Interviewer: Which surface does this antibody Fv cover on AlmF, the glycine carrier protein of a lipid A modification system in Gammaproteobacteria?

The target sequence is: MKQAIENILIERLQTSIEGISSILTNKFFDEFDSFSFIDIVAKVESQFSAQINLFDMPLTMESSVNEVIDWLVSEVGE

The starting design is: VH: QVQLQESGPGLVKPSETLSLTCTVSGYSITSSYEWNWIRQPFGKGLEWMGYITSKGRTKFNPSLKNRVTISRDTSKNQFSLKLSSVTAADTAVYYCARFGPLPGLAYWGQGTTVTVSS VL: DIQMTQSPSSLSASVGDRVTITCRASQDIYKYLNWYQQKPGKAPKLLIYYASSLESGVPSRFSGSGSGTDYTFTISSLQPEDIATYFCQQYFSIPVTFGGGTKLEIK

Designer: It covers a largely helical, hydrophobic patch that includes Phe35, Ile38, Leu54, Phe55 and Met61, beside a polar stretch formed by Asp30, Asp33 and Ser34. The structures and binding changes all come from computational modelling, not measurement. Numbering is sequential along each chain; binder residues are marked VH or VL, and unmarked ones belong to the target.

Interviewer: What happens in the first trial, VH Thr53Gly/Pro101Tyr with VL Tyr32Phe/Phe92Tyr?

Designer: It scores far below the start. Originally, VH Pro101 nestles among Phe29, Ser34, Phe37 and Met61, both VL rings touch Ile38, and VH Thr53 grazes Asp33. The mutant cannot be placed reliably on the target, so its contacts are unknown. Tyrosine may be too large for the proline's site, but no mutation is isolated.

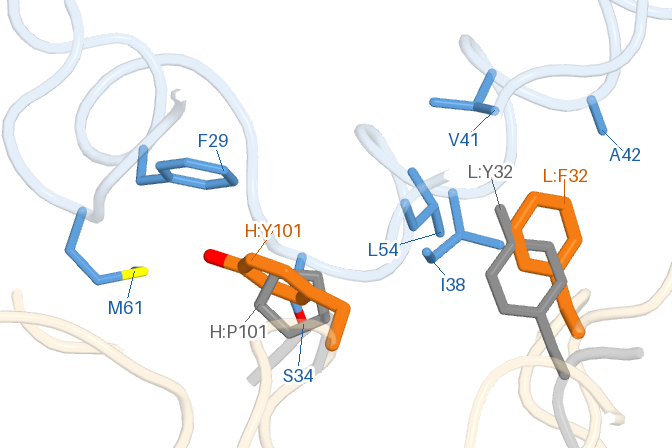
VH Pro101Tyr and VL Tyr32Phe near Phe29, Ser34, Ile38 and Leu54, with old side chains gray, new ones orange and target residues blue. Here and below, any dashes link polar atoms that lie close in one sampled model; some don't hold up in repeat predictions, and the text doesn't count them.

Interviewer: How about VH Tyr33Val/Thr53Leu/Lys55His with VL Ile94Met?

Designer: That brings a large predicted loss. It alters VH Tyr33 against Met61, VH Thr53 near Asp33, VH Lys55 against Asp30 and VL Ile94 against Phe35. With no dependable model of the new complex, the cause stays open.

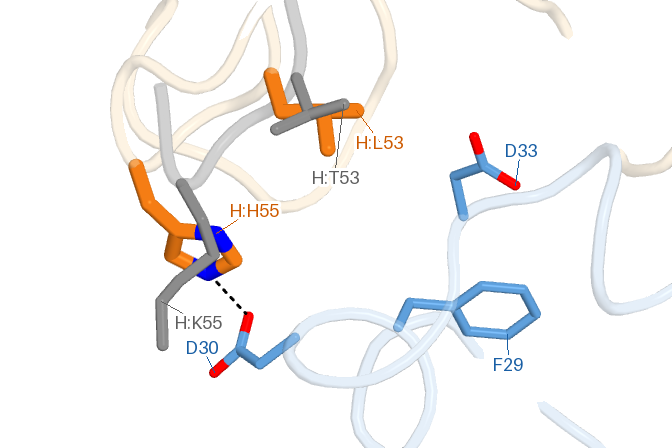
VH Lys55His and Thr53Leu beside target Phe29, Asp30 and Asp33.

Interviewer: And VH Tyr27Asn alone?

Designer: It is predicted to bind more weakly than the start. This CDR-H1 tyrosine only brushes Glu62, and asparagine makes no lasting contact. Nearby, VH Ser31 and VH Ser32 lose hydrogen bonds to Lys27 and the Met61 backbone, although VH Ser32 gains one to Asp30. The ring may help hold the loop in shape.

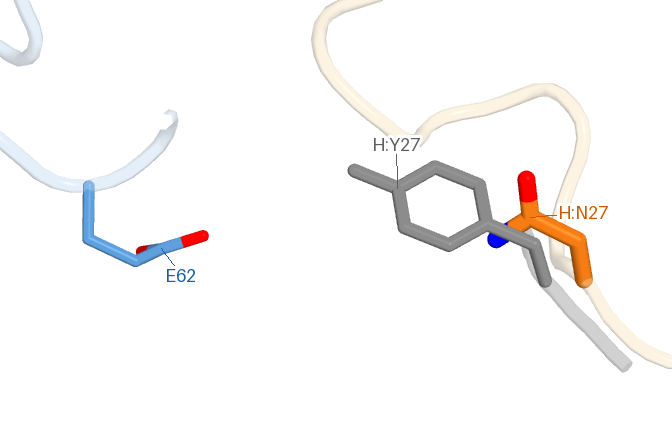
VH Tyr27Asn near target Glu62.

Interviewer: What does VH Ser32Trp/Tyr51Phe/Phe99Tyr/Leu102Trp do?

Designer: It is expected to reduce affinity sharply, and no trustworthy bound arrangement emerges. It removes the hydroxyls through which VH Ser32 bonds to the Met61 backbone and VH Tyr51 to Asp33. It also enlarges the residues lying against Ser34, Phe35, Leu54 and Phe55. Either lost bonds or crowding could contribute.

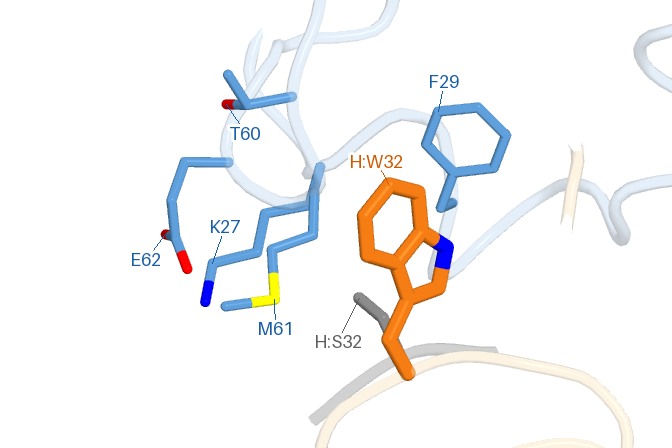
VH Ser32Trp among target Lys27, Phe29, Met61 and Glu62.

Interviewer: How does VH Thr53Ala with VL Tyr32Lys fare?

Designer: It scores far below the start, which remains the running best. VL Tyr32 covers Ile38 and Leu54; lysine keeps Ile38 and forms a salt bridge with Glu45, but leaves Leu54. The alanine loses a faint touch on Asp33. Elsewhere, several polar links disappear, including the hydrogen bond from VH Arg57 to the Asp30 backbone. The new salt bridge apparently cannot compensate.

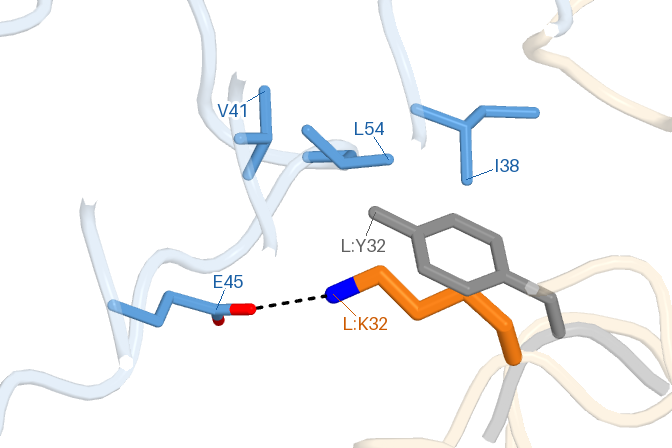
VL Tyr32Lys with target Ile38, Val41, Glu45 and Leu54.

Interviewer: What about VL Ser53Gly?

Designer: This is a predicted gain and becomes the running best. The CDR-L2 serine rests against Phe55, which glycine hardly reaches. VH Ser32 also loses its hydrogen bond to Met61, and VH Lys59 its salt bridge with Asp33. The contacts don't explain the gain, though glycine's backbone freedom might let the loop settle more comfortably.

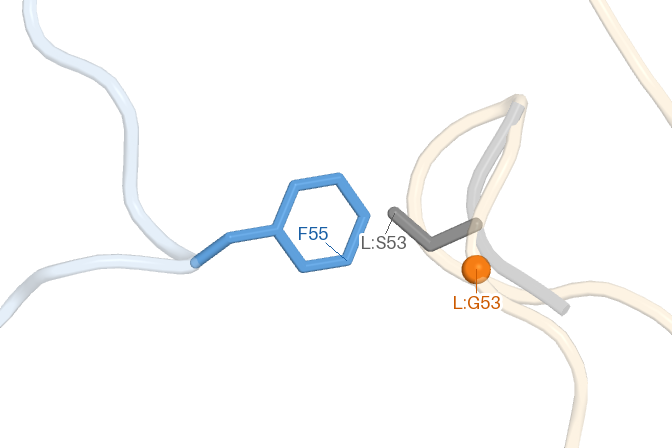
VL Ser53Gly beside target Phe55.

Interviewer: With that glycine carried forward, what does VH Tyr33Trp do?

Designer: The design is predicted to bind much more weakly. Tryptophan keeps the tyrosine's contact with Met61 and adds Phe29, but the hydrogen bonds from VH Ser31 to Lys27 and VH Arg57 to Asp30 vanish. The larger ring may gain its packing by displacing its neighbours.

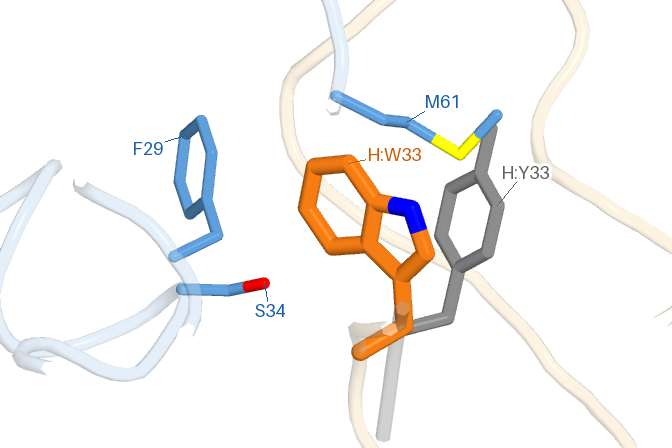
VH Tyr33Trp with target Phe29, Ser34 and Met61.

Interviewer: And VH Lys59Tyr/Gly100Asp?

Designer: The pair is expected to enhance affinity, and both mutations join the running best. Before and after, VH position 59 only skims Asp33, and VH position 100 only skims Ser34. VH Glu34 now lies close to Asp33, normally an unfavorable pairing of like charges. These contacts account for no gain, and neither mutation can take the credit alone.

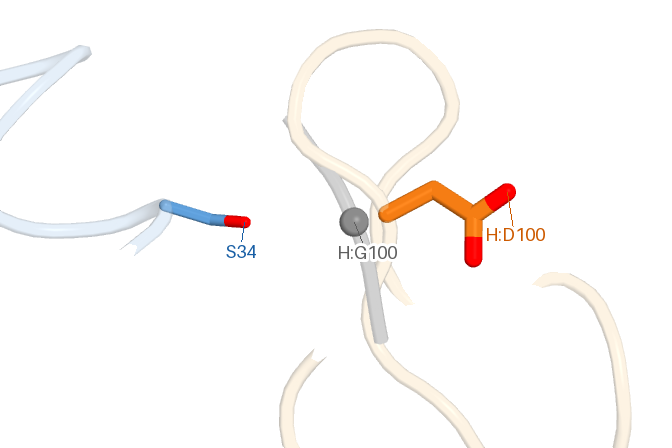
VH Gly100Asp near target Ser34.

Interviewer: What comes of VL Ile94Pro?

Designer: It scores level with the running best and is not kept. Proline lies against Phe35 as isoleucine does, suggesting that either nonpolar side chain suits this CDR-L3 site. VL Tyr50 loses a hydrogen bond to the Ile52 backbone at no evident net cost.

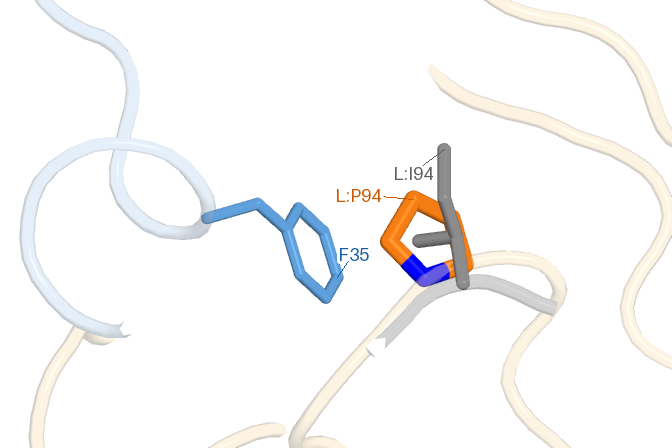
VL Ile94Pro beside target Phe35.

Interviewer: And VL Leu33Phe?

Designer: Predicted binding is essentially unchanged, so leucine stays. Neither residue holds a contact with the target, and this CDR-L1 position probably faces into the antibody.

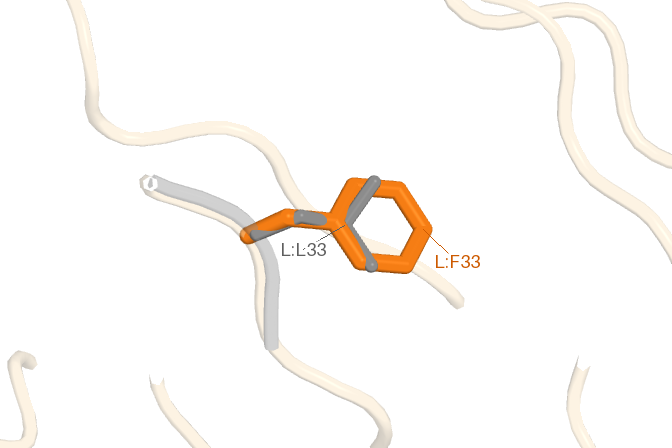
VL Leu33Phe, with no target residue close enough to draw.

Interviewer: What if VH Leu105Phe accompanies VL Ile94Pro?

Designer: The result is a predicted tie, and neither is adopted. Proline again preserves the Phe35 contact, while VH position 105 stays off the target with either side chain. VH Leu102 picks up Met57 without apparent benefit.

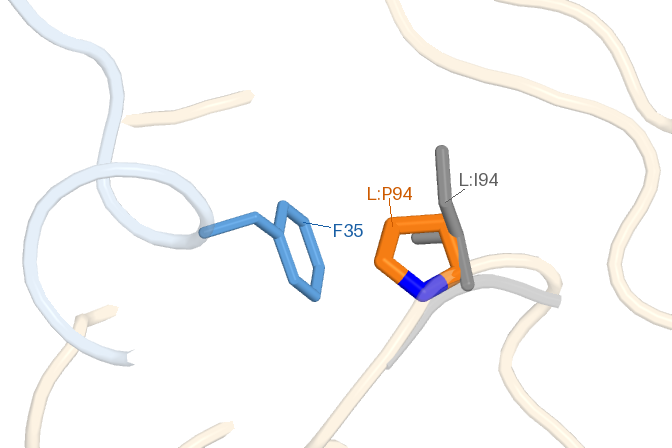
VL Ile94Pro with target Phe35.

Interviewer: How does VH Pro101Ile compare?

Designer: It scores about the same, and proline remains. Both touch Phe29 and Ser34, but isoleucine reaches Phe37 where the running best's proline reaches Met61. VH Phe99 also slips off Ile38. This looks like an even exchange of hydrophobic contacts in CDR-H3.

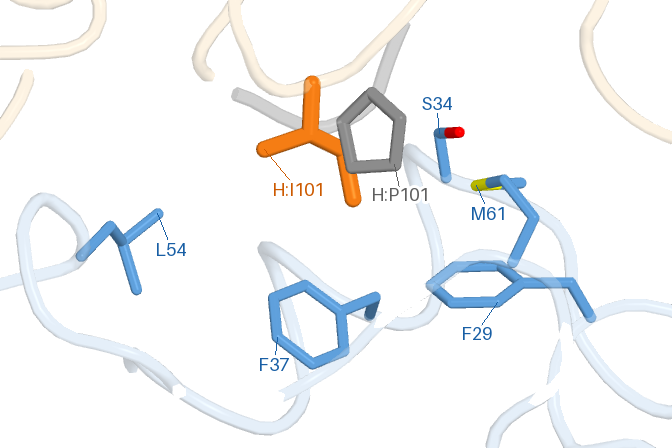
VH Pro101Ile among target Phe29, Ser34, Phe37 and Met61.

Interviewer: What about VH Tyr33Val with VL Tyr32Gly/Tyr50Arg/Tyr91Asn?

Designer: Together they give a predicted loss. Valine still touches Met61, and arginine retains Leu54 and Phe55 while losing the bond to the Ile52 backbone. Glycine abandons Ile38 and Leu54, and asparagine scarcely reaches Ile38. Stripping aromatic cover from Ile38 is a plausible cause, although four tyrosines change at once.

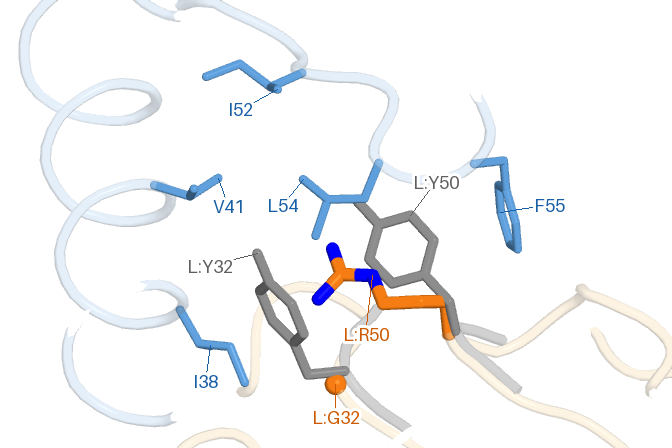
VL Tyr50Arg and Tyr32Gly near target Ile38, Ile52, Leu54 and Phe55.

Interviewer: And VH Phe99Arg?

Designer: It scores far below the running best. Phenylalanine contacts Ser34, Phe35 and Ile38, whereas arginine keeps only the first two. The likely problem is burying a charge against hydrophobic side chains, which cannot replace the water it gives up.

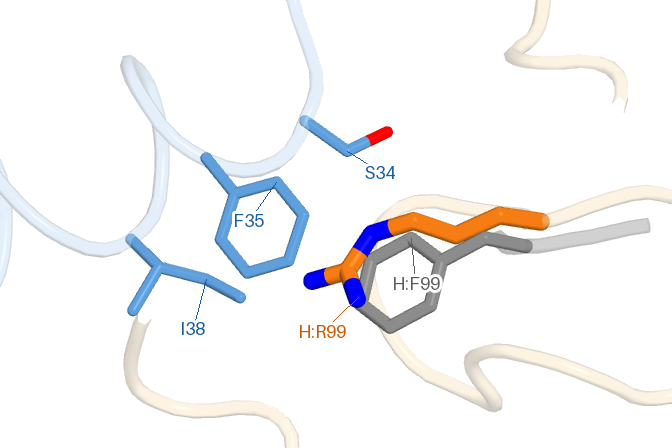
VH Phe99Arg with target Ser34, Phe35 and Ile38.

Interviewer: What does VH Ser32Gly/Lys55Ala/Pro103Glu/Leu105Phe do?

Designer: It is predicted to bind more tightly, and all four are carried forward. Glycine loosens the contact with Met61, and alanine still touches Asp30 but gives up lysine's salt bridge to it. VH positions 103 and 105 have no stable target contact before or after. Around them, VH Ser54 gains a hydrogen bond to Asp30, VH Thr53 settles against Asp33 and VH Pro101 reaches Ile38, while VL Tyr50 loses its bond to Ile52. Smaller side chains may allow a closer fit, but the trial doesn't separate the contributions.

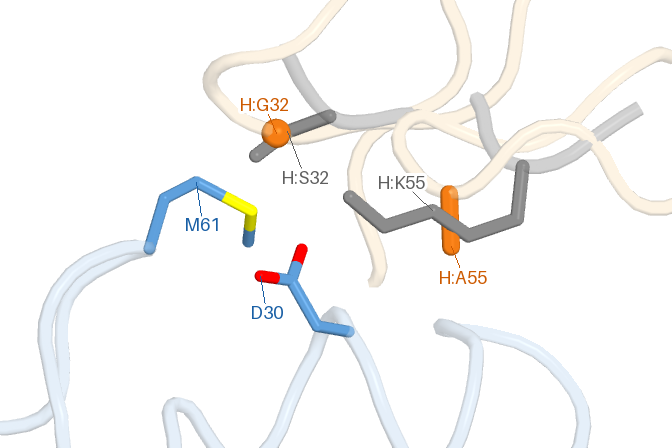
VH Lys55Ala and Ser32Gly near target Asp30 and Met61.

Interviewer: How does VL Ile94Pro do on this background?

Designer: Expected affinity hardly moves, so isoleucine stays. Both residues contact Phe35. The new contacts of VH Thr53 and VH Ser54 disappear, which suggests that they alone do not explain the preceding gain.

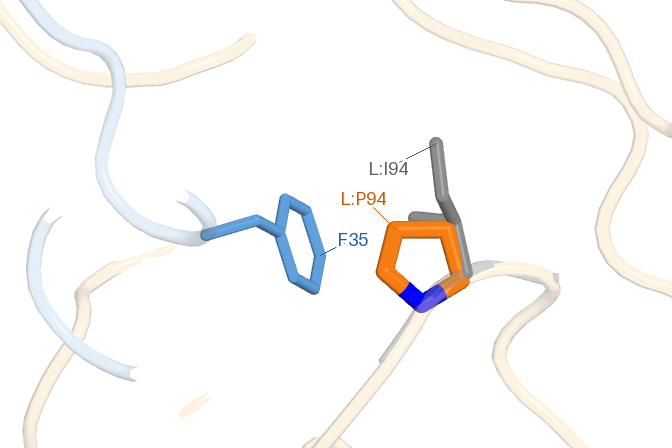
VL Ile94Pro next to target Phe35.

Interviewer: Which design is best overall?

Designer: The one carrying VH Ser32Gly/Lys55Ala/Lys59Tyr/Gly100Asp/Pro103Glu/Leu105Phe and VL Ser53Gly. It scores far above the start, and its interface is modelled with confidence.

Its sequence is: VH: QVQLQESGPGLVKPSETLSLTCTVSGYSITSGYEWNWIRQPFGKGLEWMGYITSAGRTYFNPSLKNRVTISRDTSKNQFSLKLSSVTAADTAVYYCARFDPLEGFAYWGQGTTVTVSS VL: DIQMTQSPSSLSASVGDRVTITCRASQDIYKYLNWYQQKPGKAPKLLIYYASGLESGVPSRFSGSGSGTDYTFTISSLQPEDIATYFCQQYFSIPVTFGGGTKLEIK

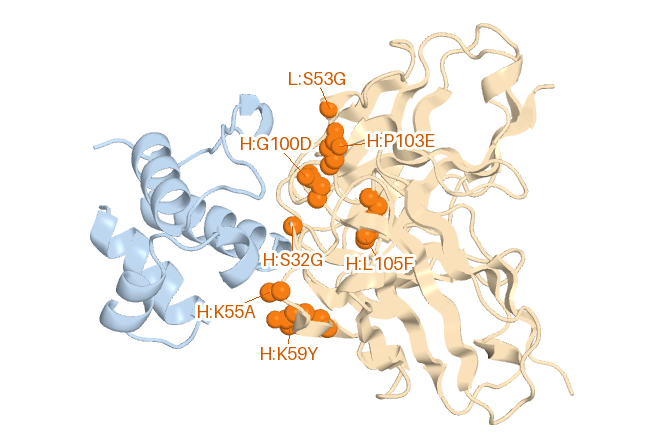
The whole final complex, with the target pale blue, the binder pale orange and side chains that differ from the start as orange spheres.

Interviewer: So what does this target want from a binder?

Designer: The predictions favor aromatic and nonpolar cover over the hydrophobic patch. VH Phe99 spans Phe35 and Ile38, VL Tyr32, VL Tyr91 and VL Phe92 surround Ile38, and VL Tyr49, VL Tyr50 and VH Leu102 cover the Leu54 and Phe55 region. VH Tyr33 rests on Met61. Proline and isoleucine serve about equally at VH position 101 and VL position 94.

Along the polar stretch, the favored design uses hydrogen bonds: VH Glu34 to Ser34, VH Tyr51 to Asp33, VH Arg57 to the Asp30 backbone, and the VH Ser31 backbone to Lys27. Salt bridges to the two aspartates appear dispensable. The predicted gains come from mutations around this core, including small residues at VL position 53 and, as part of a group, VH positions 32 and 55.

The predictions argue against arginine at VH position 99, tryptophan at VH position 33 and asparagine at VH position 27. They also disfavor replacing several core residues together, including the tyrosines around Ile38.